# Tuning a minibinder against a Cytophagales adenine methyltransferase

The target is an adenine methyltransferase from Cytophagales. The site combines an extended stretch near its C-terminus with a neighboring patch of aromatic and charged side chains.

Target sequence: MKTHLKSVGQTDTWITPKYITDALGKFDLDPCAHTDMPWQHADRCYTIHDDGLSQKWDGRVWLNPPYNQYRINHWLQKMSVHKNGIMLINAACETKRFYKYVYPEATGILMMNHRPFFCTPDGKRGPYGSGQSICLVSYDEQNLQSLLQSKLGVVLKPIGNFQIEEDALKLF

Starting binder, 66 residues: MRDRRLRVSLFLLEVQGRTLVIAHVQFGGREHVIFFDYRSPDGVVTRDSVRRQALREVDERVLRPL

Backbone model:
Amino acid sequence: MKTHLKSVGQTDTWITPKYITDALGKFDLDPCAHTDMPWQHADRCYTIHDDGLSQKWDGRVWLNPPYNQYRINHWLQKMSVHKNGIMLINAACETKRFYKYVYPEATGILMMNHRPFFCTPDGKRGPYGSGQSICLVSYDEQNLQSLLQSKLGVVLKPIGNFQIEEDALKLF
Amino acid sequence: MRDRRLRVSLFLLEVQGRTLVIAHVQFGGREHVIFFDYRSPDGVVTRDSVRRQALREVDERVLRPL
């Protein structure tokens, strides 16, 4: 699934531009790779034929998950439990998805300084920039450093979280 | 109690030396999200001081309009 609202390939034919993963360094695993990746951003890839969500994840993970409504939260959950990696997702900061899988455990949230043009499977720049604002989310300290060194945007660092529960009448 | 229970999840984010607070507010069966800069009178960020500012922000921007 792409960060775009539907394109010609419907849900999953767009590839993260090479310069983004180049700026972040080499990954050990991409569990959602396109079947015919035009460059090597990760040593190992799971594709649609492998069902990367059901596979064991090891090493430094790059995740650009499909936005299938039945599976998207499972992808984010697995990433947040695995740690050691970076994921590219829509910058929907107000959603339950962010409160559950990003803010509690992420080390950094990079807001892109531009909207990238995603690539077709042959590696060429697509005809249109992303339809949604996107962000890169890091887990573990070394991946936060990768975001900071990438110069791809502004990094917000989660530094704490807690909950308040009150009877609203007691506040007045 | 069930309709008057206020639940606020606070997430503190550091950006360029400032602290941004995201508050996810659950009240009266509804959810709200507000953002505010945390302002420390003495430059010290503590759980209690963030809690106090958050409850003021929630009261003004979520509870009073209801």

All complexes here are computer models, and every binding outcome is a prediction drawn from them, not a measurement.

The binder's first strand pairs with the target backbone from Lys157 to Glu166. Its second and third strands cover the target's Glu94, Lys96, Tyr99 and Tyr103, while its helix lies against Phe162, Ile164, Leu171 and Phe172. Each variant is compared with the parent sequence, meaning the best design so far.

## 1. L12F

Binder Leu12, in the first strand, touches the target's Ile159 and Gly160 and hydrogen-bonds to their backbone. With phenylalanine here, computed binding goes down. The ring keeps those contacts and reaches target Phe162, but binder Arg5 loses its salt bridge to Glu165. The extra bulk may disturb how the strand sits.

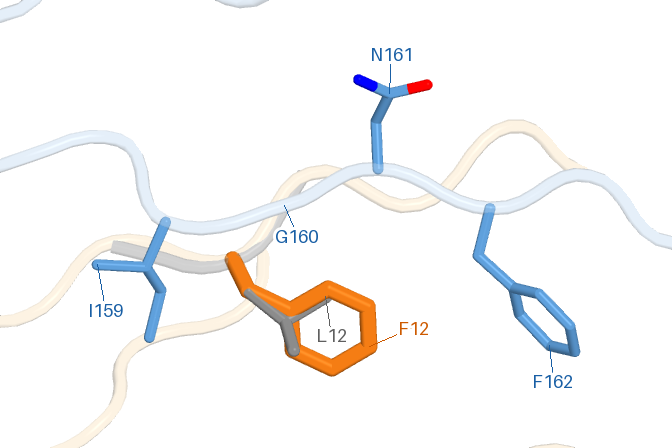
L12F beside target Ile159, Gly160 and Phe162, with the old side chain gray, the new one orange and target residues blue. The close-ups each come from a single predicted structure, whose polar contacts are dashed; only those that persist from model to model count as bonds in the text.

## 2. R4N + V33S

Binder Arg4, in a loop, bonds backbone to backbone with target Ala168 and leans on Leu169, while Val33, in the third strand, touches Glu94 and Tyr99. The pair is expected to enhance affinity, and this variant becomes the parent sequence.

Asn4 keeps the backbone bond but leaves Leu169. Ser33 stays against Glu94 and hydrogen-bonds to Tyr99, and binder Phe35 now meets Glu94 too. A small hydroxyl plausibly suits this partly polar patch, though either mutation could be responsible.

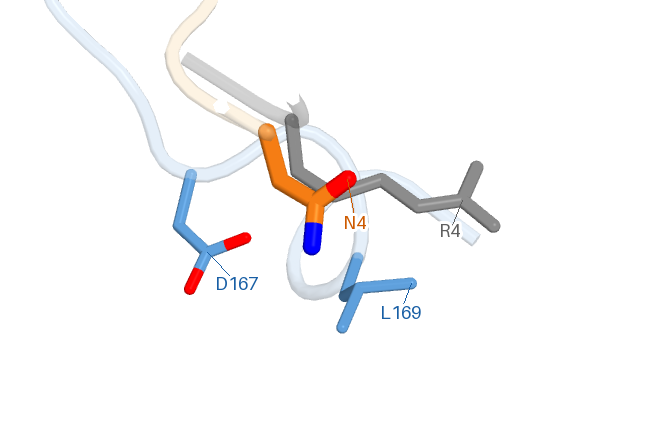
R4N near target Asp167 and Leu169.

## 3. V8I + F27Y

Binder Val8 pairs with the backbone of target Ile164, and Phe27, in the second strand, rests on Ala168. Computed binding holds steady, so the parent stays. Both new residues repeat the old contacts, although binder Leu55 loses touch with Ile164.

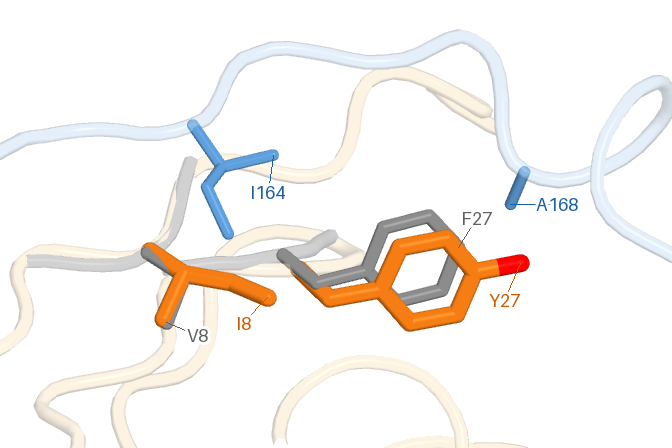
V8I and F27Y with target Ile164 and Ala168.

## 4. L6Q

Binder Leu6 hydrogen-bonds through its backbone to target Glu166. Glutamine is expected to reduce affinity sharply. Gln6 only grazes the target and the backbone bond disappears. The binder's helix also loses its contacts from Leu55 to Leu171 and from Leu63 to Phe172, and Phe35 leaves Glu94. Leucine probably supplies hydrophobic support that holds this end of the strand in place.

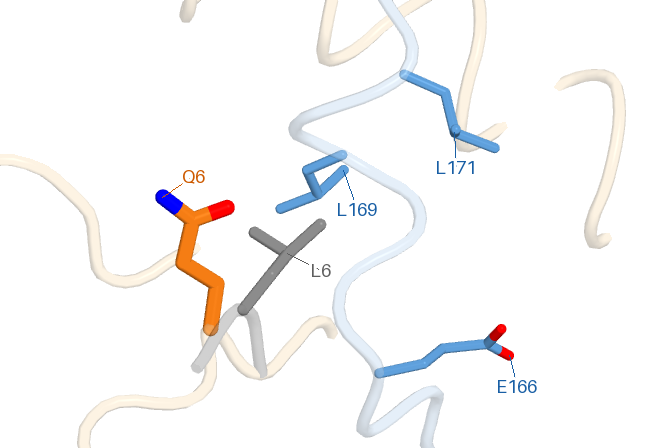
L6Q among target Glu166, Leu169 and Leu171.

## 5. V8I

Binder Val8, the backbone partner of target Ile164, now changes alone. Predicted affinity is essentially unchanged. The hydrogen bond survives, and binder Leu55 again loses Ile164. Either β-branched residue seems to serve a position whose contact runs through the main chain.

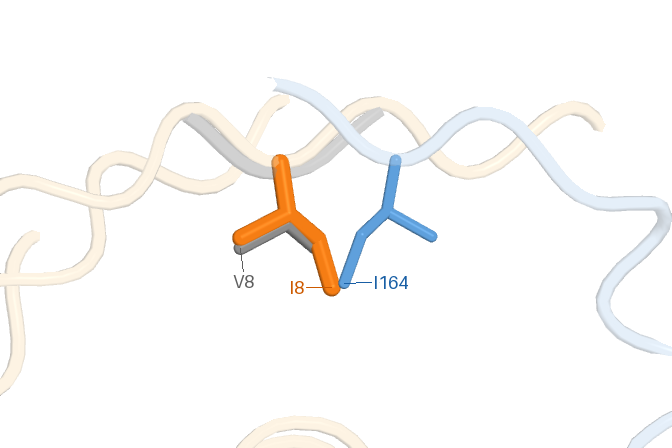
V8I next to target Ile164.

## 6. F11H + E14I

Binder Phe11 lies against the target's Tyr99, Tyr103 and Asn161. Glu14 touches Ile159 and holds Lys157 by both a backbone bond and a salt bridge. Computed binding goes down steeply.

His11 keeps the same neighbors. Ile14 retains the backbone bond and the Ile159 contact, but cannot pair with the lysine's charge. That missing salt bridge is a plausible cause, although this variant cannot separate the two mutations.

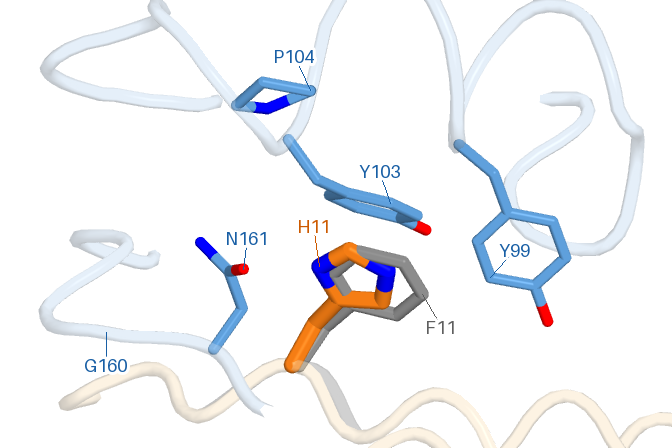
F11H among target Tyr99, Tyr103, Pro104 and Asn161.

## 7. H24W + F27Y

In the binder's second strand, His24 touches target Tyr99 and Phe27 touches Ala168. The larger rings leave computed binding about level, and neither is kept. Trp24 extends to Lys96 while staying on Tyr99, and Tyr27 remains on Ala168. There appears to be room here, but little reward for filling it.

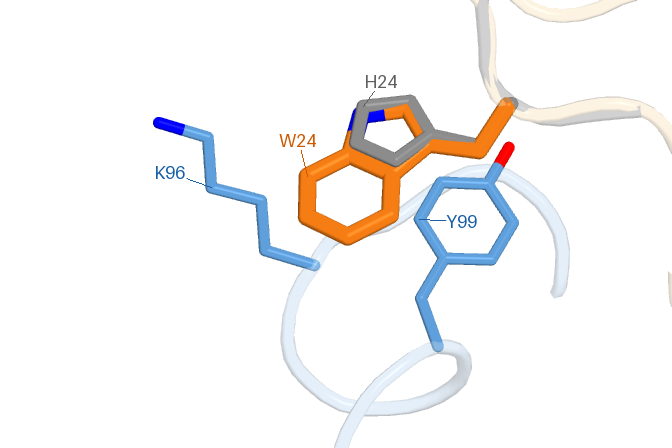
H24W beside target Lys96 and Tyr99.

## 8. L12S + E14M

Binder Leu12 and Glu14 together hold the target's Lys157, Ile159 and Gly160. Replacing both is expected to reduce affinity severely. The model no longer places the binder reliably, so new contacts cannot be read. Losing a hydrophobic side chain and a negative charge together may undo this end of the strand pairing.

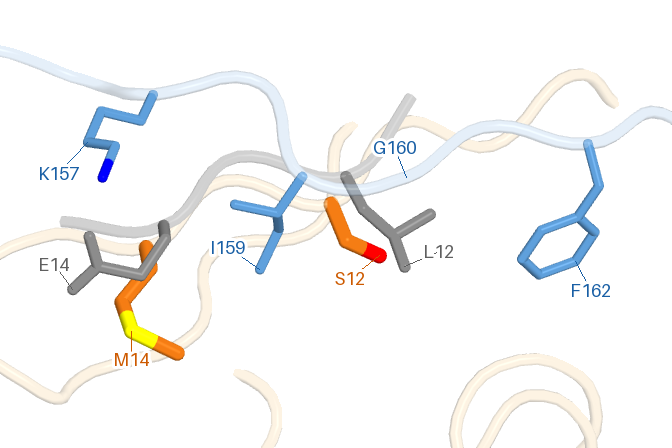
L12S and E14M with target Lys157, Ile159, Gly160 and Phe162.

## 9. N4T

Binder Asn4 makes a backbone hydrogen bond to target Ala168. Threonine makes no appreciable difference to predicted affinity, and asparagine stays. Thr4 keeps the bond and touches Leu169, as the original arginine did, suggesting that this side-chain contact counts for little.

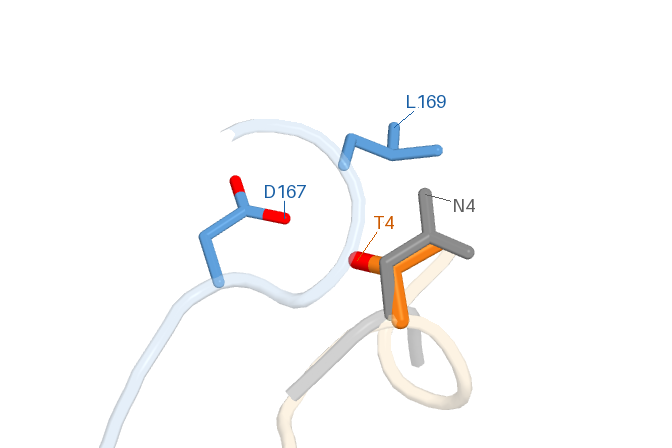
N4T near target Asp167 and Leu169.

## 10. R5Y

Binder Arg5 forms a salt bridge with target Glu165. With tyrosine, computed binding stays about where it was. The ring lies along Glu165, Glu166 and Asp167, and the broader contact may offset the lost charge pair. Binder Arg7 is also still available to Glu165.

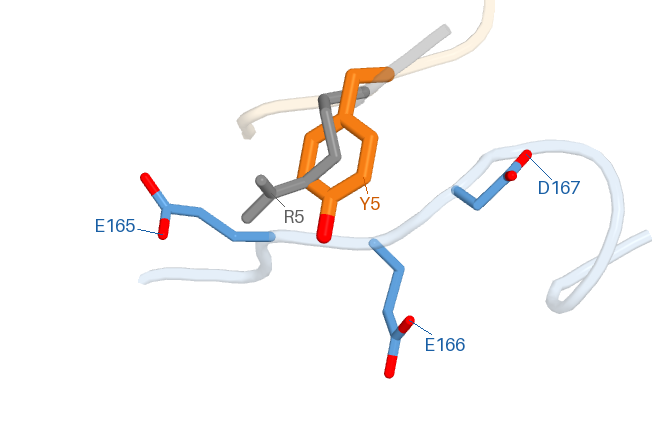
R5Y alongside target Glu165, Glu166 and Asp167.

## 11. L12Q + F35R

Binder Leu12 sits against target Ile159 and Gly160, and Phe35, in the third strand, against Glu94. Computed binding goes down by a wide margin.

Gln12 preserves leucine's contacts and Arg35 forms a salt bridge with Glu94, while binder Leu55 loses Leu171. These contacts hardly explain so large a drop. Burying a polar amide at position 12 could be costly, but the arginine may also be responsible.

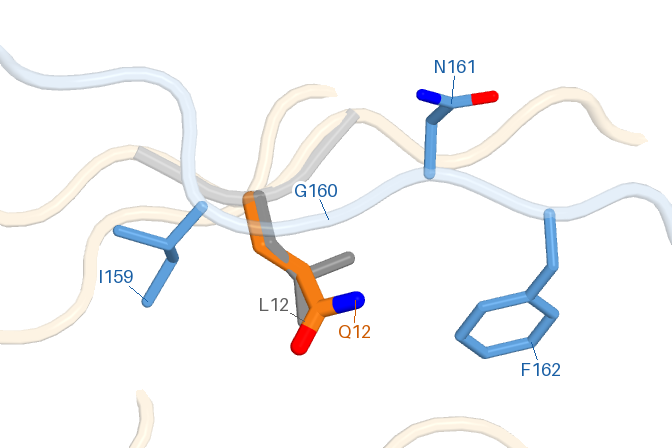
L12Q beside target Ile159, Gly160 and Phe162.

## 12. F35Y

Binder Phe35, which rests on target Glu94, gains a hydroxyl. Predicted affinity is little changed, and the parent stands. Tyr35 keeps the contact and adds a hydrogen bond to Glu94, while the binder's helix loses touch with Leu171 and Phe172. Gain and loss may cancel.

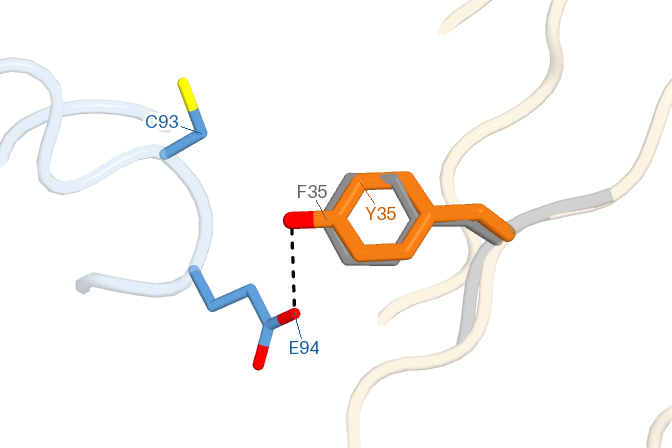
F35Y next to target Cys93 and Glu94.

## 13. I22A

Binder Ile22, in the second strand, touches target Tyr103. With alanine, computed binding goes up, and this variant becomes the parent sequence.

Despite its size, Ala22 touches both Tyr99 and Tyr103. The backbone of binder Ala23 gains a hydrogen bond to Tyr99, Ser33 settles against the same tyrosine, and Phe35 reaches target Cys93. Removing the branched side chain probably lets the whole sheet move closer.

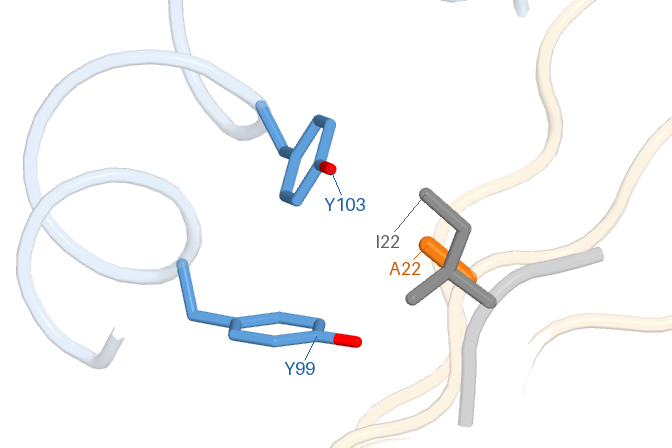
I22A facing target Tyr99 and Tyr103.

## 14. F11H

In this parent, binder Phe11 touches the target's Tyr99, Tyr103, Pro104 and Asn161. Histidine leaves computed binding much the same and is not kept. Its flat ring preserves all those contacts. This points toward E14I as the cause of the drop in variant 6, though the parent has changed since then.

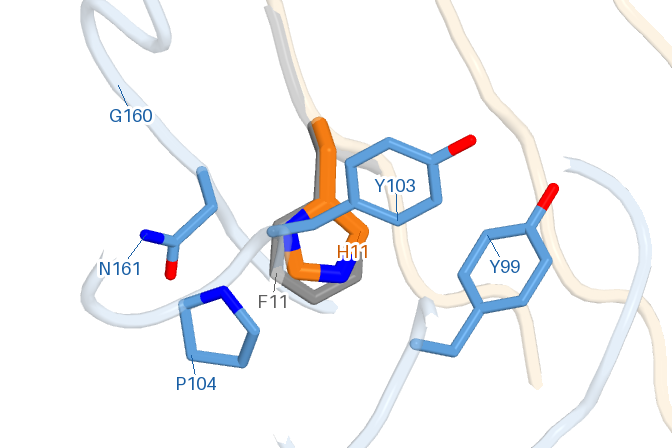
F11H among target Tyr99, Tyr103, Pro104 and Asn161.

## 15. V25I + S49A

Neither binder Val25, in the second strand, nor Ser49, in the helix, consistently touches the target. The pair is expected to leave affinity about the same. The replacements make no lasting contact either, which likely explains the neutral result.

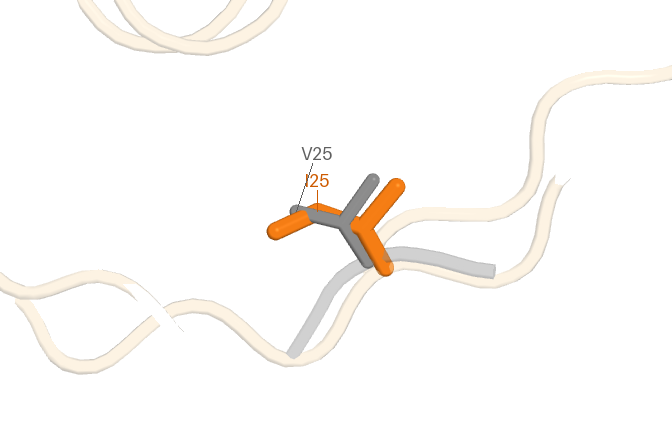
V25I, with no target residue close enough to draw.

## 16. G28R

Binder Gly28 lies in a loop with no stable target contact. Computed binding scarcely moves with arginine, so the parent remains. Even this long side chain finds no regular partner, and presumably stays in solvent.

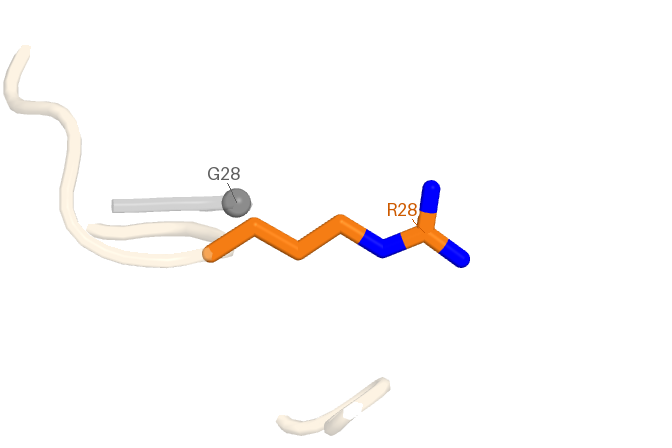
G28R, with no target residue near enough to show.

## The final design

The best design is variant 13, carrying R4N + I22A + V33S. Its modeled interface is confident, and its predicted binding is far better than the starting design's.

Final sequence: MRDNRLRVSLFLLEVQGRTLVAAHVQFGGREHSIFFDYRSPDGVVTRDSVRRQALREVDERVLRPL

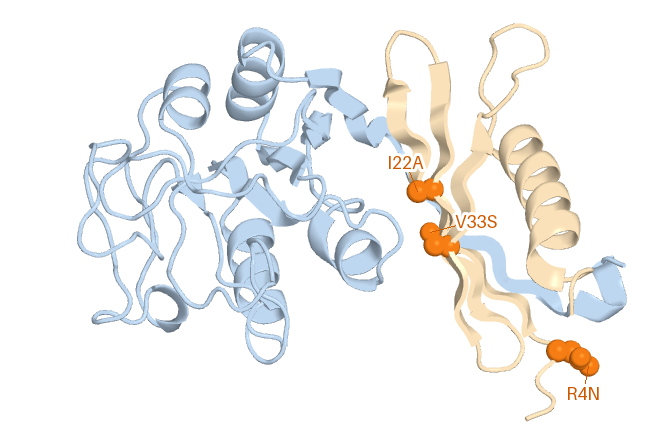
The final complex, with the target pale blue, the binder pale orange and side chains that differ from the start as orange spheres.

## What this target wants

The predictions favor a binder strand paired along the target's Lys157 to Glu166, with leucine at binder positions 6 and 12 and, probably, a negative charge at 14 facing Lys157. Hydrophobic contacts from binder Leu10, Val50, Leu55 and Leu63 cover the target's Phe162, Ile164, Leu171 and Phe172, though these binder residues were never varied.

Against target Tyr99 and Tyr103, the models favor a flat ring at binder position 11 and a small residue at 22. Serine at 33 may help, although it was introduced only together with R4N. Phenylalanine or tyrosine suits 35, and positions 4, 5, 8, 24 and 27 tolerate the alternatives tried.

The predictions argue against glutamine at 6 and an aromatic ring at 12. Polar residues at 12 and uncharged ones at 14 also look risky, though that evidence comes from paired mutations. An added contact alone is a poor guide, since several variants gain one with no rise in predicted affinity.